Designing a minibinder for an archaeal 4VR domain

A phenylalanine in a loop near the end of the target chain, flanked by a lysine and a tryptophan, is the landmark of this binding site. The target is a 4-vinyl reductase 4VR domain-containing protein from Methanosarcinales, and the binder is a 75-residue minibinder that meets it with two helices. Nothing here was measured: every structure and outcome comes from a computational model.

Target sequence: MNSIKTIDEALFIKFDDDNADITISGVPVIVMSKETFGSLHKGVIDALGKGARPMFYTSGYNGGKKSAPVVIRQWECETTDEIISATIQQFTRYGWLLLKDIKLSDDQREITCTVIKSVEAMTHTGKSDTPICYFLEGFMCGYMEVVFNKKDMVCEEVSCQAMGDDVCRFVIKPKFWEE

Starting binder: MTKEEAKVALAKIDRQADAVNAELIAEDDDTVEELRERGMSEGIKQHVRDHYADLRGKAERVRIELRAEVERAAA

Here is the predicted structure of the unmutated complex.
């Protein structure tokens, strides 16, 4: 019966030029071009090599963990389906990615997110030999732990558009499971 | 579940958790060594160690949960 808010009802931008403040529905934000993000991303990878992944993952995980309750509250979600719908619309509006699919496995232990146009993949120059969406790896993990009420999950990007794959695919599951 | 079946299941869970923890220790050490070779600060290396410690903590909590499930099934 009750429908989720429209995207314009849930998300609106305010500018407060006196304080250099931008908010989306009360959440403070900054505006950064995708090219600037890509340069920052590449700079960390170039400097740290393998060490870049833990840096981005940890920040992403904390961000995703904190963001999911905010989305649920802003959109006044009541069901998992409503949360998924809101998530798709919000991530698209923010320009981070297009979320094509979210699947919870039958045994409830694995979440798979299929994404295209990840900002990390799309701003990467050249073709990568490995997945490189390290921030989104962490973000999806923390976010989906909240959405599906799971804990102690770990995320891995198992295909990546920066490698030439058709999609970025994130698999979120416990580090091991008895089967 | 019989007590004998539970003993086998517990041993399997422990072997899996031990193997995962060993892998995480190796990845931690390898990554920290790369940072050392690149001349990175102790702060950056500690961030990597903290990340892998967190992953090991997650693996340990899974071990505890799975062991508890087996123990309940055998009670």
């Amino acid at each position: 019966m009750n429908s989720i808010k429209t995207i314009d009802e849930a998300l609106f931008i305010k500018f407060d030029d006196d304080n250099a403040d931008i908010t989306i529905s009360g959440v403070p934000v900054i505006v950064m071009s995708k090219e600037t993000f890509g340069s920052l991303h590449k700079g960390v990878i170039d400097a740290l090599g393998k060490g870049a992944r833990p840096m981005f993952y940890t920040s992403g995980y904390n961000g995703g963990k904190k963001s999911a309750p905010v989305v649920i509250r802003q959109w006044e979600c009541e069901t998992t389906d409503e949360i998924i719908s809101a998530t798709i619309q919000q991530f698209t509006r923010y320009g981070w990615l297009l979320l094509k699919d979210i699947k919870l496995s039958d045994d409830q232990r694995e979440i798979t997110c299929t994404v295209i146009k990840s900002v990390e993949a799309m701003t990467h120059t050249g073709k990568s030999d490995t997945p490189i969406c390290y921030f989104l790896e962490g973000f999806m993990c923390g976010y989906m732990e909240v959405v599906f009420n799971k804990k102690d999950m770990v995320c891995e990007e198992v295909s990546c558009q920066a490698m030439g794959d058709d999609v970025c695919r994130f698999v979120i599951k416990p580090k091991f499971w008895e089967e | 579940m019989t007590k004998e079946e539970a003993k086998v299941a517990l041993a399997k869970i422990d072997r899996q958790a031990d193997a995962v923890n060993a892998e995480l220790i190796a990845e931690d050490d390898d990554t920290v060594e790369e940072l050392r070779e690149r001349g990175m600060s102790e702060g950056i290396k500690q961030h990597v160690r903290d990340h892998y410690a967190d992953l090991r903590g997650k693996a340990e909590r899974v071990r505890i949960e799975l062991r508890a499930e087996v123990e309940r099934a055998a009670a």

The site includes the target's loop around Phe176, a mostly helical stretch from Asp46 to Tyr61, and a patch formed by Glu145 and Asp152 to Val154. Each design makes swaps in the binder and is compared with the current lead, the best design so far, which at first is the starting binder.

What happens with Val20→Met and Arg38→Met, both in the first helix?

Prediction: The design ranks far worse and is dropped. Met20 lies against the target's Lys175 and Phe176, as valine does. Met38 keeps contact with target Leu48 but cannot make arginine's hydrogen bonds to the backbone of Asp46 and Ala47. The salt bridge from binder Lys58 to target Glu145 also goes. Either swap could be responsible.

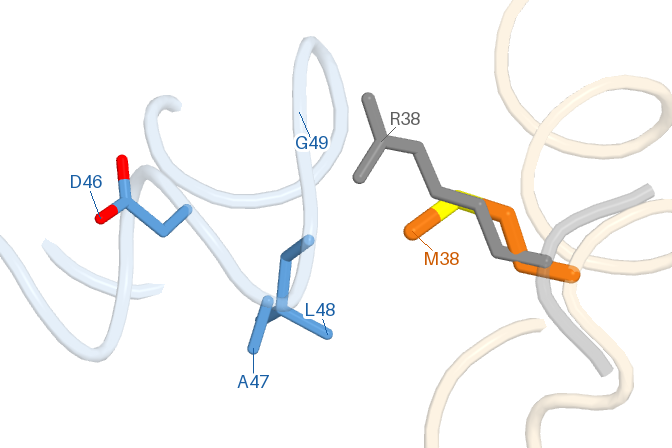
Arg38→Met beside target Asp46, Ala47 and Leu48, with the old side chain in gray, the new one in orange and target residues in blue. The close-ups each come from a single predicted structure, whose polar contacts are dashed; the description keeps to bonds found in a majority of the models.

How does the binder fare with Gln16→Met and His51→Arg?

Prediction: The pair is expected to hurt badly and is not kept. In the lead, Gln16 rests on target Phe176, and His51 on target Pro54 and Tyr57. The variant cannot be placed reliably on the target, so there are no new contacts to explain the loss.

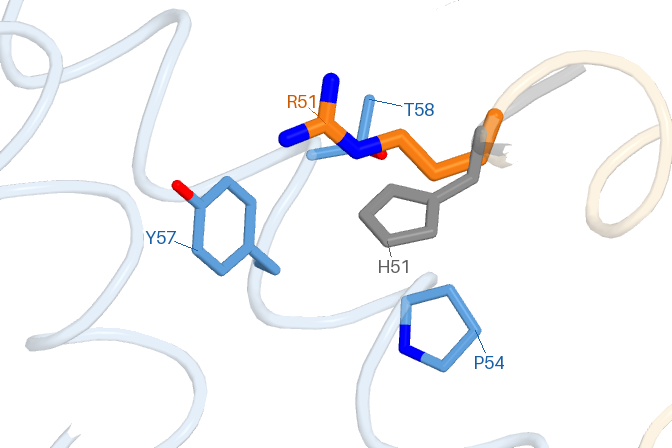
His51→Arg near target Pro54, Tyr57 and Thr58.

What about Arg38→Ala together with Ile44→Gln in the second helix?

Prediction: This is strongly deleterious, and the lead stands. Arg38 and Ile44 both cover target Leu48, with Ile44 also reaching Met55, but neither replacement holds a steady contact. Shortening one side chain and making the other polar probably leaves this hydrophobic patch poorly covered.

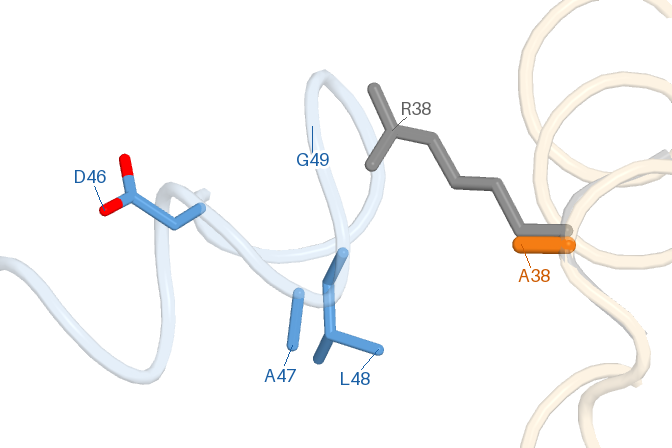
Arg38→Ala with target Asp46, Ala47, Leu48 and Gly49.

What follows from Val20→Leu and Ala59→Tyr?

Prediction: The design ranks worse and is set aside. Leu20 keeps valine's contacts with target Lys175 and Phe176. Ala59 only grazes Phe176, whereas Tyr59 reaches target Val154 and Pro174. Salt bridges form to target Lys175 and Arg109 but break at Lys50 and Glu145, so the added bulk may shift how the binder sits.

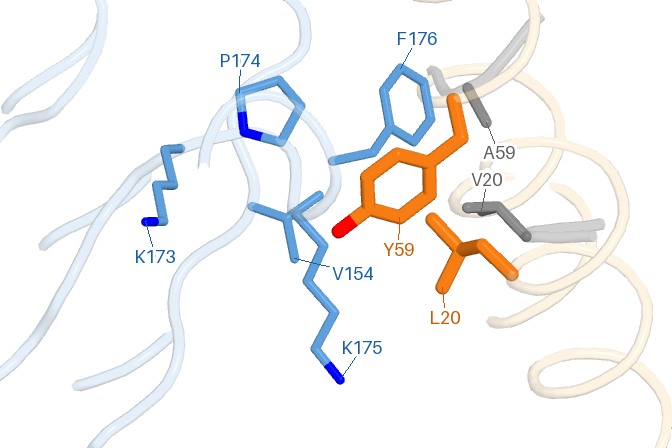
Ala59→Tyr and Val20→Leu among target Val154, Pro174, Lys175 and Phe176.

What does Leu24→Asp do on its own?

Prediction: It is neutral and is not adopted. Leucine's nonpolar contact with target Lys175 becomes a salt bridge, and the binder gains other contacts along that loop, while its Glu34 loses a salt bridge to target Lys50. Lysine has a greasy stem and a charged tip, which may be why either partner serves.

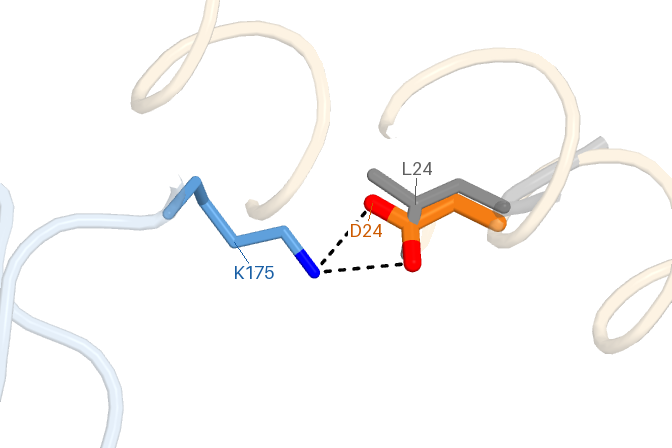
Leu24→Asp next to target Lys175.

And Val20→Ser on its own?

Prediction: The swap is beneficial, and this design becomes the current lead. Valine touches target Lys175 and Phe176, while serine touches only Phe176. Binder Glu23 now forms a salt bridge with Lys175, and Ala59 settles against Phe176. A smaller side chain plausibly lets the loop nestle closer, consistent with the earlier methionine and leucine designs, although both carried second swaps.

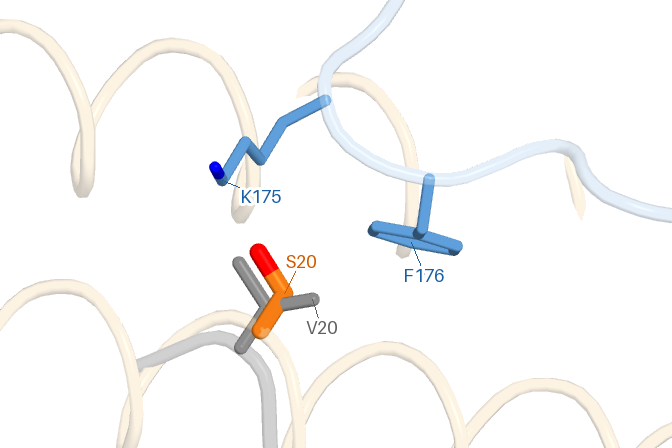
Val20→Ser beside target Lys175 and Phe176.

What is the effect of Tyr52→Asn in the second helix?

Prediction: It is expected to hurt, so tyrosine stays. Tyr52 only brushes target Pro54, and asparagine makes no lasting contact. So small a change explains little. The ring may support the binder's own fold, or asparagine may suit this part of the helix poorly.

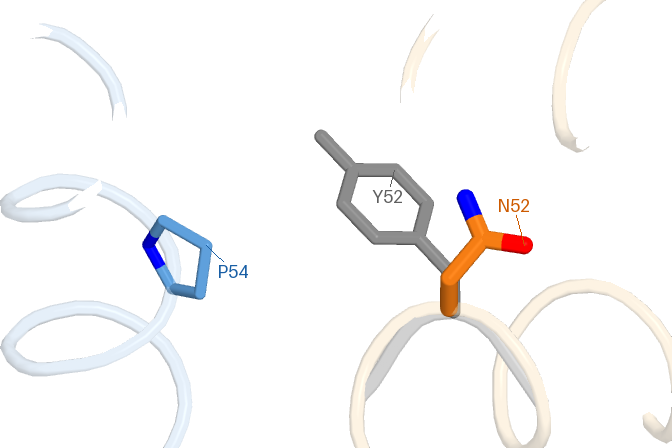
Tyr52→Asn near target Pro54.

How does Lys58→Tyr compare with the current lead?

Prediction: It ranks worse and is discarded. Lys58 forms a salt bridge with target Glu145, lies along Asp152 and donates a hydrogen bond to the backbone of Met153. Tyrosine retains only the Asp152 contact. This acidic patch appears to prefer a flexible, positively charged side chain to a neutral ring.

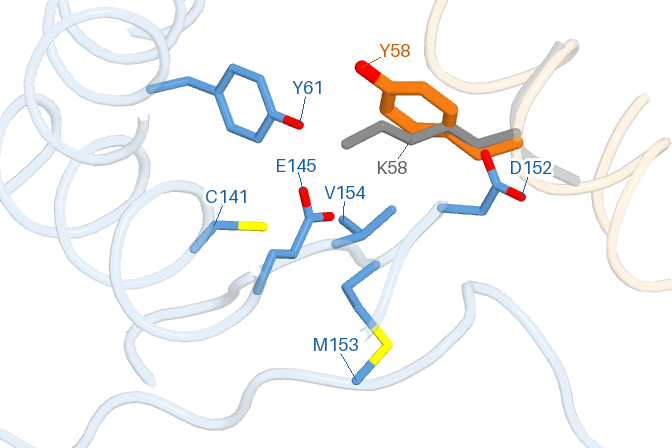
Lys58→Tyr with target Glu145, Asp152, Met153 and Val154.

What comes of Glu34→His and Arg63→Phe?

Prediction: The combination is highly deleterious and is not carried forward. In the lead, Glu34 lies against target Lys50 and hydrogen bonds to its backbone, while Arg63 is at the fringe of target Phe176. The model finds no dependable placement for the variant. Losing Glu34's interactions is a plausible cause, but this pair cannot establish it.

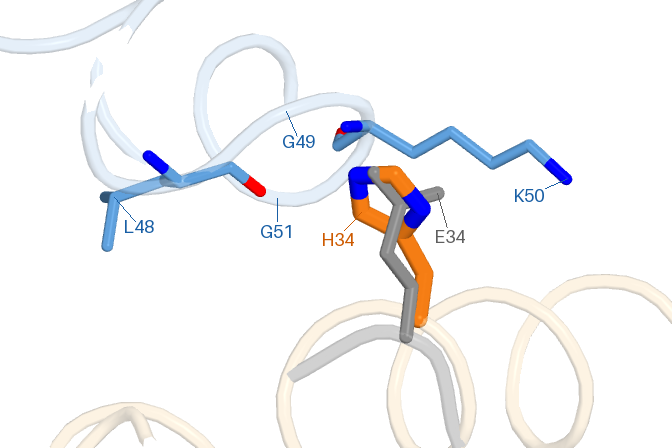
Glu34→His, with the variant overlaid on the earlier design's pose, near target Gly49, Lys50 and Gly51.

What about Val48→Ala and Ala59→Asn, both in the second helix?

Prediction: This design ranks better and takes over as the current lead. Ala48 has much less contact with target Pro54 than valine, and binder Tyr52 now rests on that proline. Asn59 keeps alanine's contact with target Phe176 and adds Lys175, although binder Glu23 loses its salt bridge there. The helix may seat more comfortably, but neither swap can be credited alone.

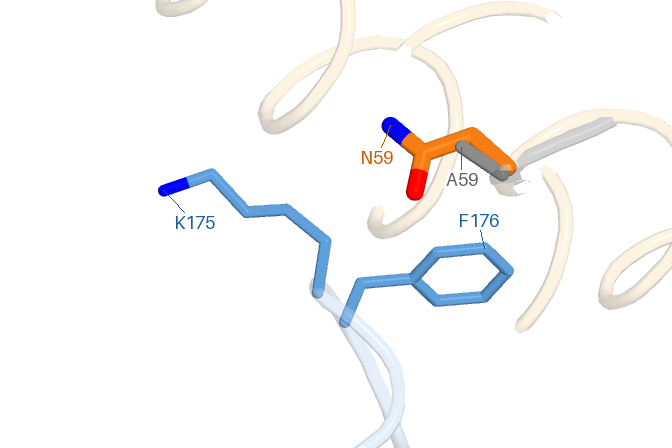
Ala59→Asn beside target Lys175 and Phe176.

How do Arg38→Leu and His47→Gln fare together?

Prediction: The ranking is about the same, so the lead is retained. Leu38 keeps contact with target Leu48 but gives up arginine's backbone hydrogen bonds. Gln47 touches target Met55 without reaching Thr58 as histidine does. Binder Gln16 gains a hydrogen bond to target Glu178, which may compensate. Arginine's hydrogen bonds therefore seem dispensable, at least in this setting.

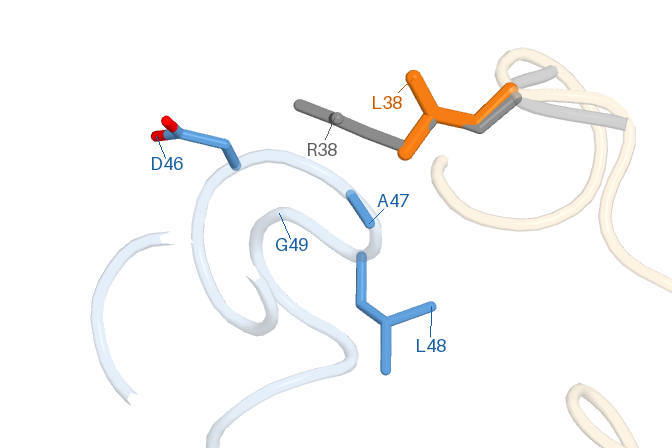
Arg38→Leu with target Asp46, Ala47 and Leu48.

What happens with Ile13→Tyr and Leu55→Asp?

Prediction: The pair is neutral, and neither swap is kept. Ile13 only skims target Phe176, while Tyr13 leans on Trp177. Asp55 gives up most of leucine's contact with target Val154, and the salt bridge from binder Lys58 to target Glu145 is lost. A new aromatic contact may be offsetting these losses.

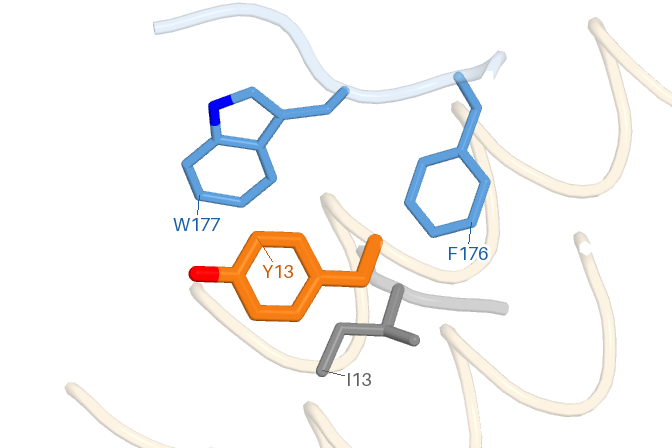
Ile13→Tyr near target Phe176 and Trp177.

What is the result of Gln16→Leu and His47→Phe?

Prediction: The swaps are expected to help, and both enter the current lead. Leu16 replaces a polar side chain against target Phe176, which binder Ile13 now contacts too. Phe47 keeps histidine's contacts with target Met55 and Thr58 and also lies against Pro54, while binder Ile44 leaves target Leu48. Both swaps put hydrophobic groups on largely nonpolar surfaces, a likely source of their joint benefit.

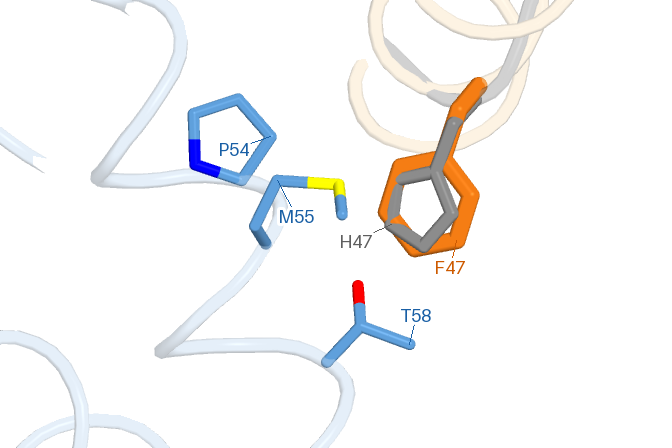
His47→Phe against target Pro54, Met55 and Thr58.

What do Ser20→Pro and Asn59→Arg bring?

Prediction: The design ranks much worse and is left behind. Pro20 touches target Lys175 as well as serine's partner Phe176, but proline lacks the backbone hydrogen that a helix needs and may distort it. Arg59 makes only glancing contact with the loop, where Asn59 sits against Phe176. Binder Lys58 also loses its salt bridge to target Glu145. Either swap may be at fault.

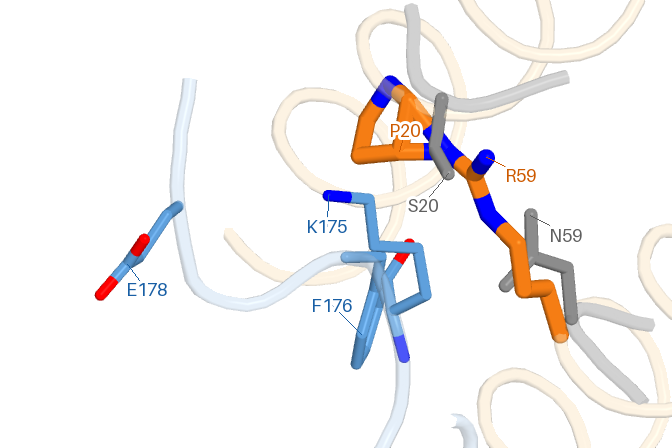
Ser20→Pro and Asn59→Arg around target Lys175, Phe176 and Glu178.

How about Arg38→Tyr with Phe47→Leu?

Prediction: These are deleterious together, and the lead is unchanged. Tyr38 touches target Leu48 without arginine's backbone hydrogen bonds. Leu47 holds target Met55 but lets go of Pro54 and Thr58. Since an earlier design loses those hydrogen bonds at no net cost, reduced coverage at position 47 may contribute, though neither swap is tested alone.

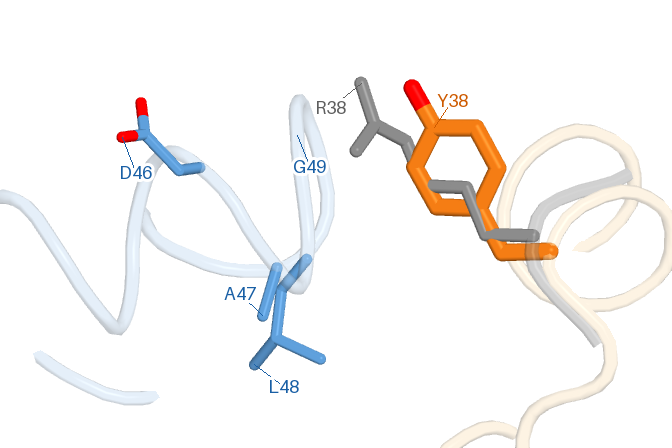
Arg38→Tyr beside target Asp46, Ala47 and Leu48.

What follows from Glu34→Arg and Glu65→Phe?

Prediction: They are expected to hurt severely and are dropped. Glu34 fits against target Gly49 and Lys50 and hydrogen bonds to the Lys50 backbone, whereas Arg34 hardly reaches that lysine. Neither residue at position 65 has a steady target contact. The binder shifts, losing contacts with target Pro174 and Phe176, perhaps because arginine is repelled by Lys50.

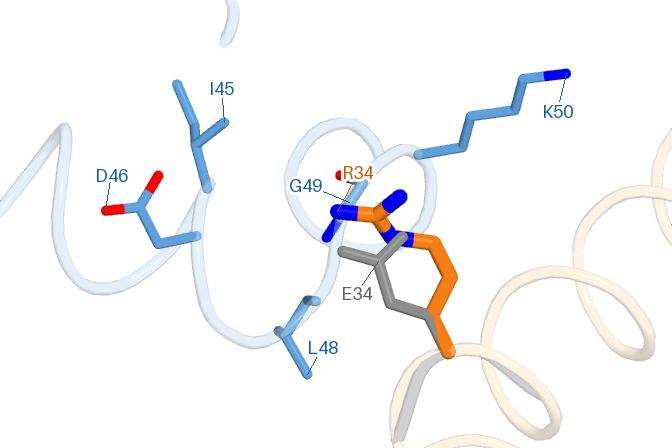
Glu34→Arg, with the old binder overlaid on the new pose, near target Leu48, Gly49 and Lys50.

What is the effect of Arg61→Gln and Glu69→Phe?

Prediction: The design ranks worse, so both original residues stay. Gln61 still touches target Asp152 but cannot form arginine's salt bridge. Phe69 loses glutamate's salt bridge to target Arg109 and finds no stable partner. Removing these charge pairs probably accounts for the decline, with the share of each unknown.

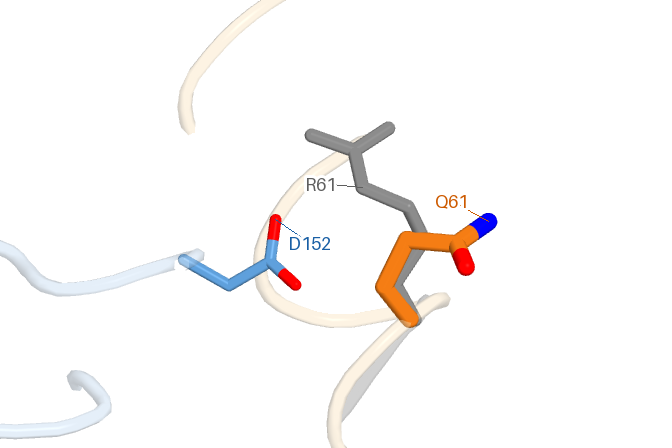
Arg61→Gln next to target Asp152.

What does Glu34→Lys do by itself?

Prediction: It is strongly deleterious and is not kept. Glu34 sits against target Gly49 and Lys50, but with lysine in its place the binder has no trustworthy position on the target. This single swap shows that the model is sensitive to position 34. Like histidine and arginine, lysine lacks the carboxylate, which likely matters both for accepting the backbone hydrogen bond and for complementing Lys50's charge.

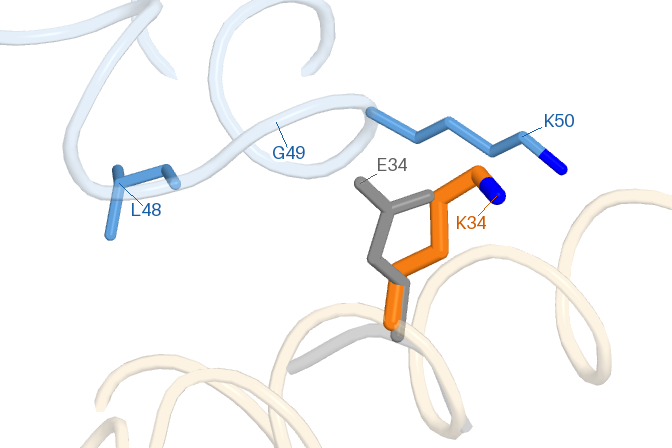
Glu34→Lys, with the variant overlaid on the earlier design's pose, near target Leu48, Gly49 and Lys50.

The best design overall carries Gln16→Leu, Val20→Ser, His47→Phe, Val48→Ala and Ala59→Asn. It ranks far better than the starting binder, and its interface is predicted with confidence.

Final binder: MTKEEAKVALAKIDRLADASNAELIAEDDDTVEELRERGMSEGIKQFARDHYADLRGKNERVRIELRAEVERAAA

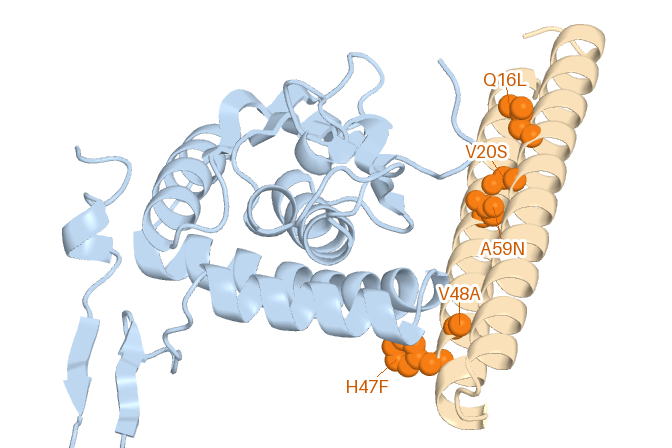
The whole final complex, with the target in pale blue, the binder in pale orange and side chains that differ from the start as orange spheres.

Around target Phe176, the predictions favor a hydrophobic surround from binder Ile13, Leu16, Ala17, Val62 and Leu66, with a small serine at position 20 and a compact asparagine at 59. Over target Pro54 and its helix, they favor rings at binder positions 47, 51 and 52, with alanine at 48. Target Leu48 is best kept covered, here by binder Leu35, Arg38 and Met40. Of the adopted swaps, only Ser20 is supported by a test on its own.

The predictions also favor matched charges: above all binder Glu34 beside target Lys50, then Lys58 at Glu145, and more tentatively Arg61 at Asp152 and Glu69 at Arg109. Binder position 24 accepts either leucine or aspartate. They disfavor a positive charge at 34, tyrosine at 58 and asparagine at 52 and, on the evidence of paired swaps only, bulky residues at 20 or 59 and proline at 20.